Reading the interface between a nanobody and a bacterial dehydrogenase

A tryptophan on one strand of the target, a bacterial NADH-dependent dehydrogenase or possibly one domain of it, is the landmark of this site. The starting nanobody gathers CDR1 side chains around it, while CDR3 pairs with the backbone of the same strand.

Target sequence: MPVQDVVWDTIAANSSSDWFIHGYSDTEAVVFSIVVFPGTGEGVPYPEAHATLTQGESFQHVDGTQAYKIYIQNNAPFNSCDVHVLAIVESL

Starting nanobody: QVQLVESGGGLVQPGGSLRLSCAASGFSPGMFSLYSLGWFRQAPGQGLEAVAAISGFDGSTYYADSVKGRFTISRDNSKNTLYLQMNSLRAEDTAVYYCAATGSINFLVPEDYKYWGQGTLVTVSS

In silico complex, binder last:
């Protein structure tokens, strides 16, 4: 199963981010995954690495490819998180 | 919190040169190098134009046809700084220039750029 880099994202404490990802064919199944790293926070010596990925939407982009909307919530209340978004792609 | 601040803009005569800098702050150690960076510009009454970009993934560069051979994008990851060397400036290069950053592998898609500076004005006039 090929694994592809999609996005690096830095998300502030207790905040969210979203990405519009496109360019996949209608013959590919795509699952997104994240790897979470602790970032920084004022007065936080041991930052937490905690985030939630939600894949909320699938649709056809204006360029004819399949597109996805994903949402990432940083669940750490006092520090940022650095998040690496990966795509796992399987041909159908 | 990630912030980008441009500097180096100003008034210059046609044929002149300027070097723009973009100082980044708020990245965790080592993260700046993973981001792709771009220079964008907007002339009065015009839409936003991508000028040059440099990938954080493999170092690939992009230049708009209108600036190829005249402008050079570069970055110094040890200083968290992006540069644009602008040579042989023309009146049509007059615009507000913005530094921007994206974590997306698609560094040629302006909509994927999440962090933007406030801009620096470049005026090319006699």
């Amino acid at each position: 199963m090929p694994v592809q880099d999609v996005v690096w994202d830095t998300i502030a404490a207790n905040s969210s981010s979203d990405w519009f990802i496109h360019g996949y064919s209608d013959t590919e199944a795509v699952v997104f995954s994240i790897v979470v790293f602790p970032g920084t926070g004022e007065g936080v010596p041991y930052p937490e690495a905690h985030a939630t990925l939600t894949q909320g939407e699938s649709f056809q982009h204006v360029d004819g490819t399949q597109a996805y909307k994903i949402y990432i919530q940083n669940n750490a209340p006092f520090n940022s998180c650095d998040v690496h978004v990966l795509a796992i792609v399987e041909s159908l | 919190q990630v912030q980008l601040v441009e500097s180096g803009g100003g008034l210059v005569q046609p044929g002149g040169s300027l070097r723009l800098s973009c100082a980044a702050s708020g990245f965790s150690p080592g993260m700046f190098s993973l981001y792709s960076l771009g220079w964008f510009r907007q002339a009065p009454g015009q839409g936003l134009e991508a000028v040059a970009a440099i990938s954080g993934f493999d170092g690939s560069t992009y230049y708009a046809d209108s600036v190829k051979g005249r402008f050079t994008i570069s970055r110094d990851n040890s200083k968290n700084t992006l540069y644009l060397q602008m040579n042989s400036l023309r009146a049509e290069d007059t615009a507000v220039y913005y530094c921007a950053a994206t974590g997306s592998i698609n560094f040629l898609v302006p909509e994927d750029y999440k962090y933007w500076g406030q801009g620096t004005l470049v005026t090319v006039s006699s």

Structures and outcomes alike come from computer prediction, not measurement, and real binding may differ. Residues are numbered sequentially along each chain, not by an antibody scheme, and the landmark is target W8. Every swap is in the binder, and each mutant is built on and compared with the working design, the best one so far.

Q: Binder S104, in CDR3, rests against a second target tryptophan, W19. What does S104K do?

A: The mutant is predicted to bind much more weakly and has no reliable pose. A long, charged lysine may be hard to accommodate where a small serine sits.

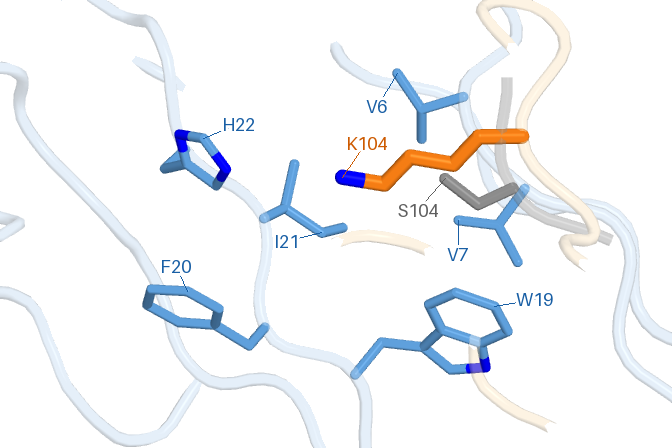
S104K near target V7, W19 and H22, with the old side chain gray, the new one orange and target residues blue. Dashes in these pictures mark polar contacts in a single prediction; some don't hold up in repeat predictions, and the text doesn't count them.

Q: Binder K114, also in CDR3, lies against target W19 and hydrogen-bonds to target S17. How does K114L fare?

A: The modelled interface deteriorates sharply, leaving the binder's placement uncertain. Leucine is shorter and has no amino group, so lysine's reach or polar tip probably matters.

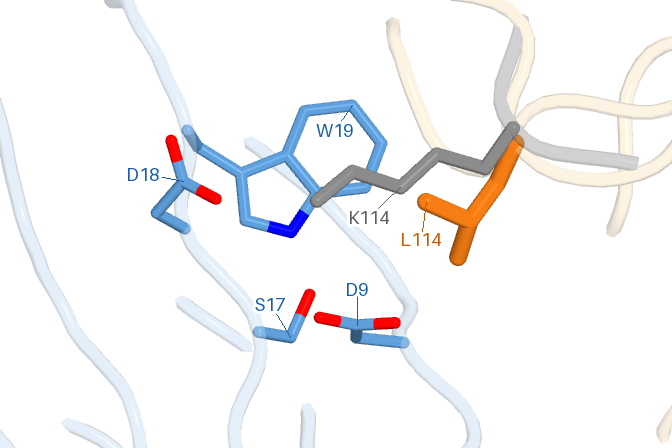
K114L overlaid on the earlier pose, beside target S17, D18 and W19.

Q: What about K114Y, which offers target W19 and S17 a ring and a hydroxyl?

A: Predicted binding is weaker, though the drop is smaller than with leucine. No dependable pose emerges, but tyrosine may be only a partial substitute for a flexible, charged side chain.

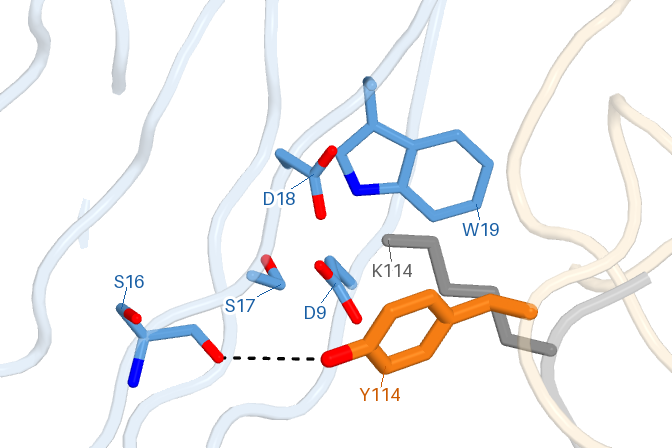
K114Y beside target S17, D18 and W19.

Q: Binder S28, in CDR1, hydrogen-bonds to target D82, and G103, in CDR3, pairs backbone to backbone with target W8. What follows from S28L with G103A?

A: Much weaker binding is predicted, with no trustworthy contacts to inspect. Losing the hydroxyl, crowding the strand pairing or both could be responsible.

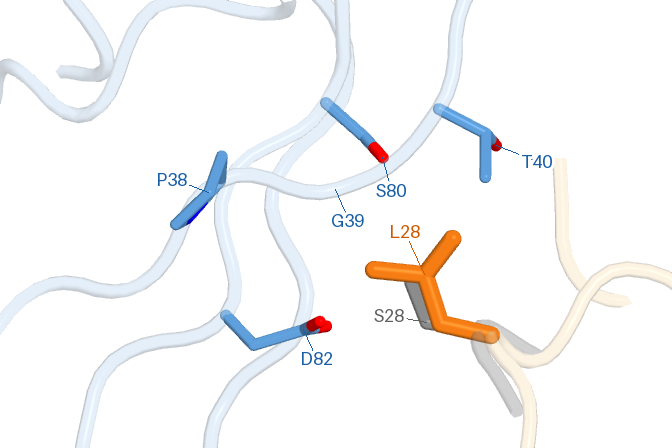
S28L overlaid on the earlier pose, near target T40, S80 and D82.

Q: Suppose the same partners of target D82 and W8 become arginines, S28R and G103R. What happens?

A: The modelled interface deteriorates greatly, and the pose is unresolved. Arginine could in principle pair with target D82, but any benefit is hidden in this double swap.

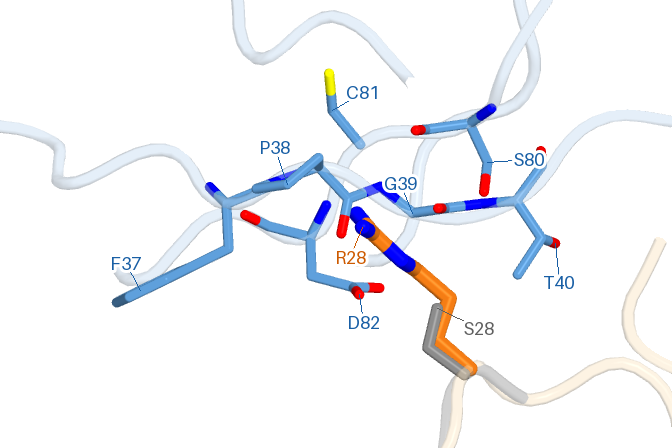
S28R overlaid on the earlier pose, near target P38, T40 and D82.

Q: Binder L34, in CDR1, leans on target W8. What is the effect of L34R?

A: This mutant is predicted to bind much more tightly and becomes the working design. R34 still touches target W8, plausibly because a flat, positive guanidinium group suits an aromatic ring. Binder Y35 trades its hydrogen bonds with target T10 for one to the W8 backbone. Binder F57, in CDR2, gains target V6 and V7, while binder I105 leaves target D5.

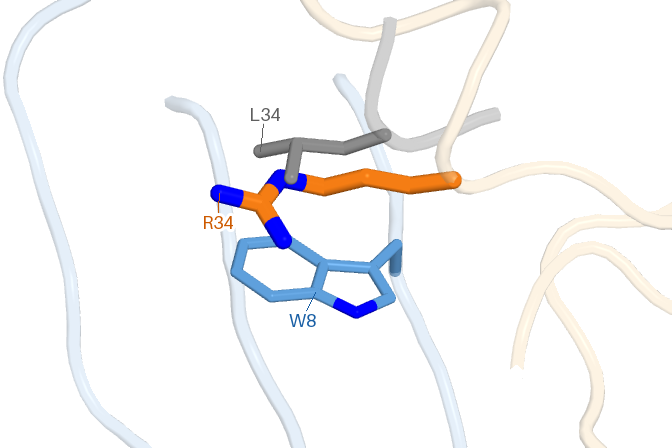
L34R beside target W8.

Q: Binder V109, in CDR3, has no lasting contact with the target. Does V109Y change anything?

A: The modelled interface improves, and the swap is kept. Y109 reaches target H22, H61, V62 and D63, so its larger ring apparently spans a gap that valine cannot.

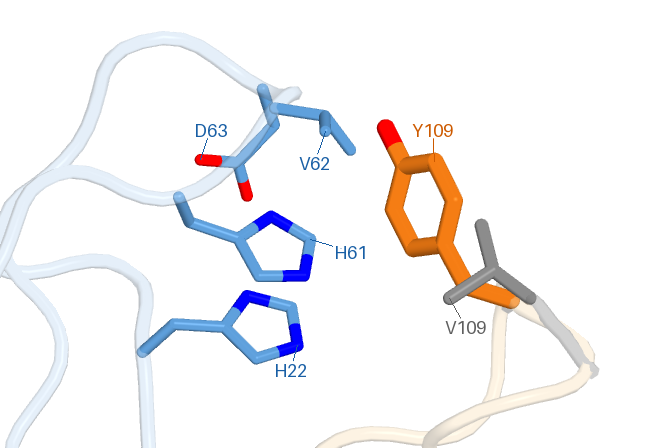
V109Y with target H22, H61, V62 and D63.

Q: Binder R34 lies against target W8. How does R34S compare?

A: It is predicted to bind more weakly, so arginine stays. S34 hydrogen-bonds to target W8 through its backbone, but both it and binder M31 stop packing there. New polar contacts elsewhere, including a salt bridge from binder K114 to target D18, seem not to repay uncovering the ring.

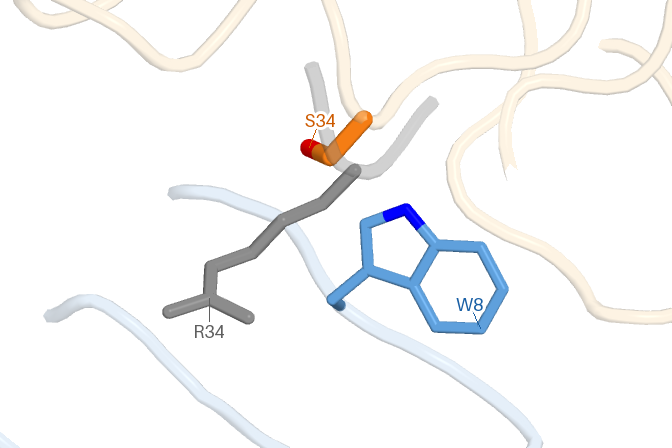
R34S beside target W8.

Q: Binder N106, in CDR3, touches target H22 and hydrogen-bonds to its backbone. What comes of N106F?

A: The modelled interface deteriorates badly, with no convincing bound arrangement. A phenyl ring cannot supply asparagine's hydrogen bond, which is one likely cause.

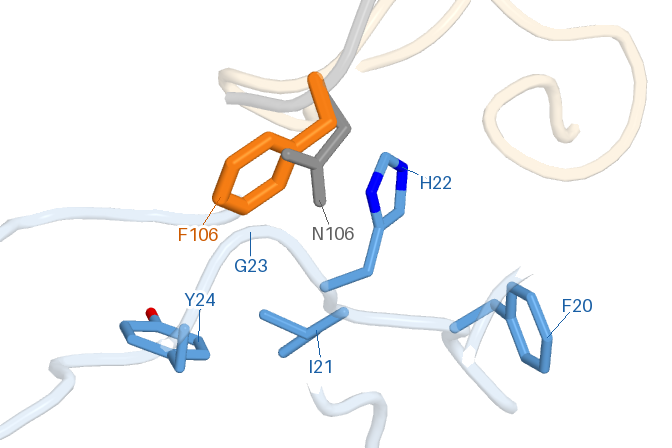
N106F near target I21, H22 and G23.

Q: Binder S28 bonds to target D82, while T102, in CDR3, only grazes target W19. What do S28I and T102S do together?

A: Predicted binding is much weaker. I28 touches target D82 without a hydrogen bond, S102 makes no stable contact, and binder F57 loses target V6 and V7. A greasy group beside a carboxylate is suspect, but the two swaps cannot be separated.

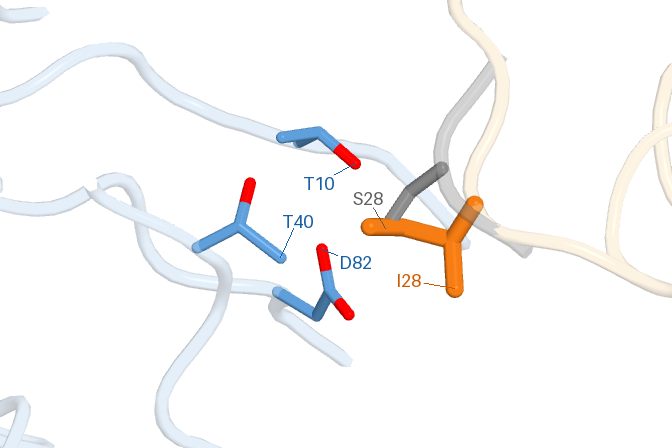
S28I with target T10, T40 and D82.

Q: Binder D112, in CDR3, now hydrogen-bonds to target H22. What does the charge reversal D112K bring?

A: It brings a large deterioration of the modelled interface. K112 still bonds to target H22 and adds packing and a backbone bond at target F20, while binder Y35 loses its bond to target W8. The contacts do not explain the size of the loss, though an acid may suit the histidine better.

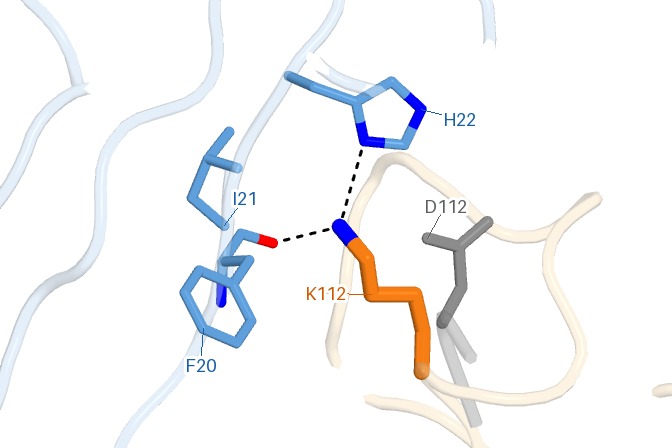
D112K beside target F20, I21 and H22.

Q: Binder G103 pairs with the backbone of target W8. What does G103A do alone?

A: The mutant is expected to bind more weakly. A103 keeps the pairing and touches target D9, but binder Y35 leaves target W8 and binder S28 loses its bond to target D82. Even a methyl group here appears to displace CDR1.

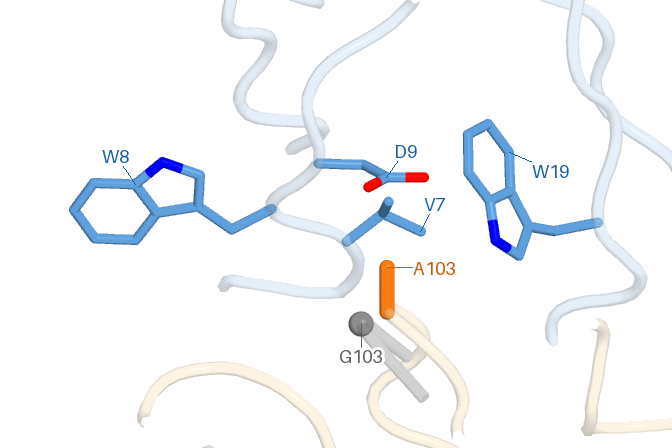
G103A among target V7, W8, D9 and W19.

Q: Binder Y35, in CDR1, touches target W8 and bonds to its backbone, whereas Y115, in CDR3, now has no regular partner. How do Y35H and Y115N fare together?

A: Tighter binding is predicted, and both swaps join the working design. H35 only brushes target W8, and N115 has no persistent contact. These contacts do not account for the gain, and neither swap can take the credit alone.

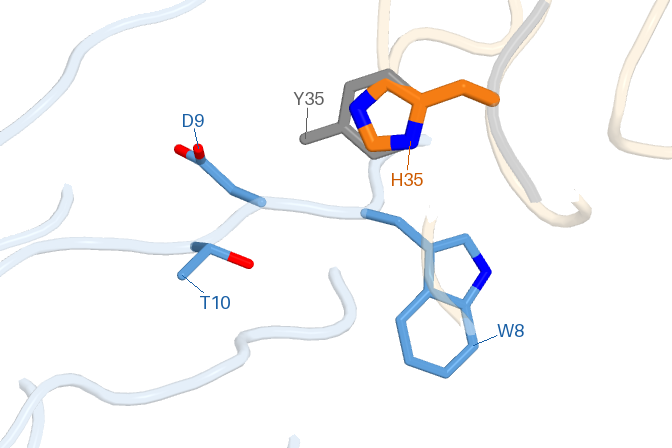
Y35H near target W8, D9 and T10.

Q: Binder G103 and N106 bond to the target backbone at W8 and H22, respectively. What is the result of G103F with N106H?

A: The modelled interface deteriorates steeply, and the binder cannot be placed with confidence. Either swap could disturb a backbone bond, in keeping with the earlier single swaps at these positions.

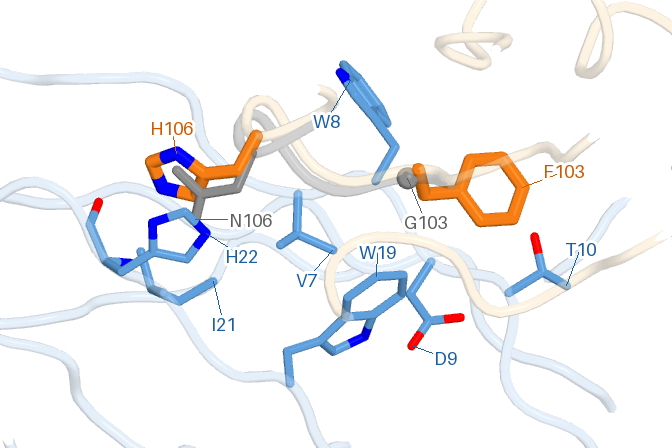
G103F and N106H with target W8, D9, W19 and H22.

Q: Binder S104 still rests on target W19. What happens with the aromatic swap S104Y?

A: Predicted binding weakens. Y104 spreads over target V6, V7, W19, I21 and H22 and bonds to the H22 backbone, yet binder I105 loses target Q4, and binder Y109 loses target H61 and D63. As perhaps with lysine, bulk here seems to unsettle the loop.

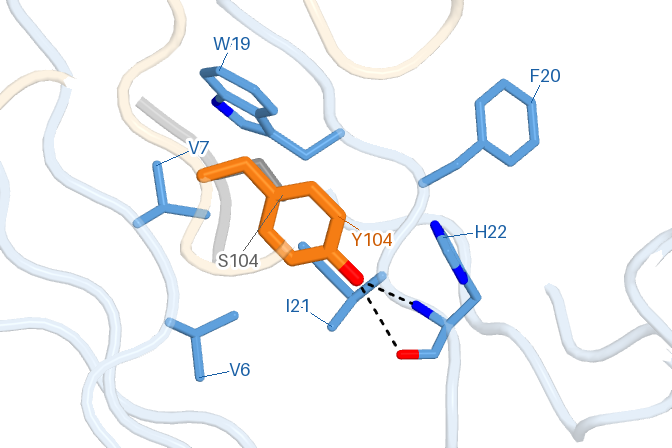
S104Y among target V6, V7, W19, I21 and H22.

Q: Binder I105, in CDR3, touches target Q4 and V6 and pairs with the V6 backbone. How does I105R compare?

A: Predicted binding is about the same, and isoleucine stays. R105 preserves those contacts and adds a bond to the backbone of target D5. The main-chain pairing, which both residues supply, may matter more than the side chain.

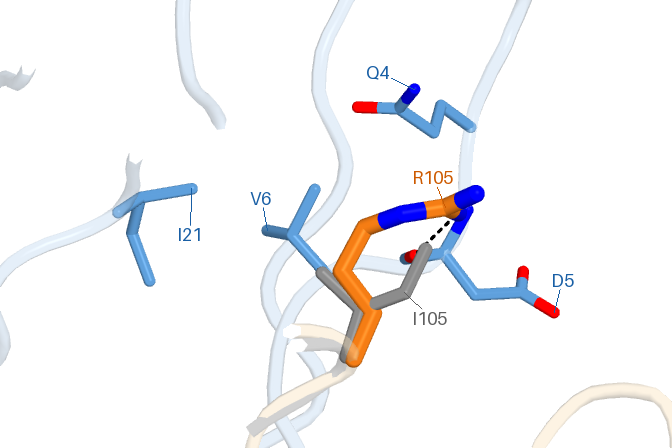
I105R beside target Q4, D5 and V6.

Q: Binder S28 sits against target T10 and hydrogen-bonds to target D82. What does S28H do?

A: The modelled interface holds roughly level, so serine is retained. H28 keeps both contacts and also packs against target D82, while binder Y109 picks up target V62. This position seems to accept a larger residue if the hydrogen bond survives.

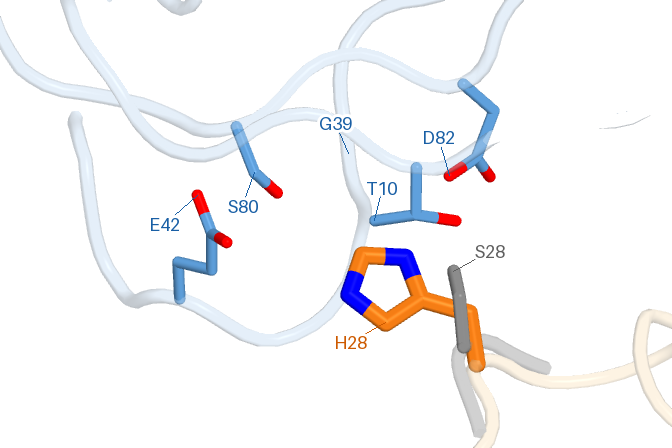
S28H near target T10, S80 and D82.

Q: Binder N106 holds target H22 by packing and a bond to its backbone. What follows from N106P?

A: The mutant is predicted to bind far more weakly. P106 has no sustained target contact, although binder D112 now packs against target H22. Proline lacks the side-chain amide and constrains the loop, and either could contribute.

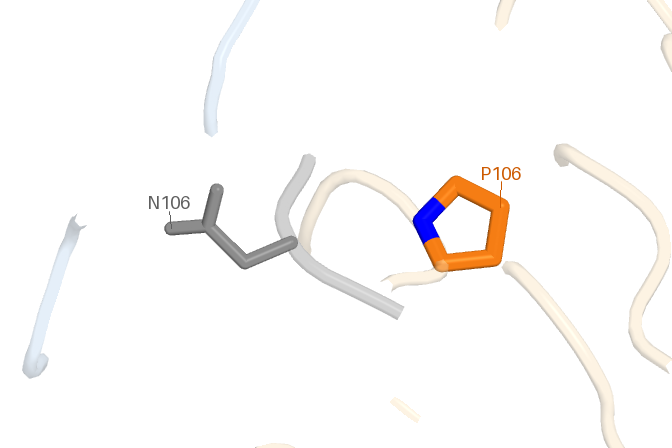
N106P, with the earlier binder overlaid on the new pose.

The best design overall carries L34R, Y35H, V109Y and Y115N. It is predicted to bind much more tightly than the start, with a confidently modelled interface.

Final nanobody: QVQLVESGGGLVQPGGSLRLSCAASGFSPGMFSRHSLGWFRQAPGQGLEAVAAISGFDGSTYYADSVKGRFTISRDNSKNTLYLQMNSLRAEDTAVYYCAATGSINFLYPEDYKNWGQGTLVTVSS

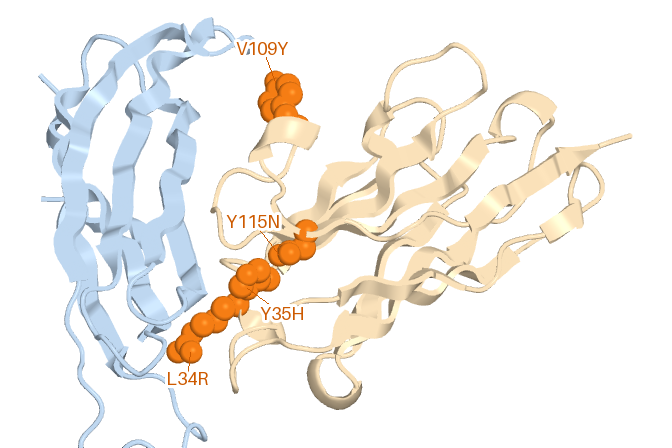
The whole final complex, with the target pale blue, the binder pale orange and side chains that differ from the start as orange spheres.

The predictions favor a binder whose CDR3 backbone pairs with target W8 and V6 through positions 103 and 105. That stretch does best with glycine at 103 and a small serine at 104, while 105 accepts isoleucine or arginine. Around target W8 they favor packing from binder M31, R34 and F57, with arginine ahead of leucine or serine at 34. Binder H35 and N115 are favored as a pair, for reasons that remain unclear.

Around target H22, the preferred binder side chains are an amide at 106, a far-reaching tyrosine at 109 and an acid at 112. Binder lysine 114 suits target W19 and its polar neighbours, and a hydrogen-bonding serine or histidine at 28 suits target D82. The predictions argue against bulk at 103 or 104, a positive charge at 112, and nonpolar replacements at 106 or 114. Extra contacts at one position are not enough if the neighbouring residues lose theirs.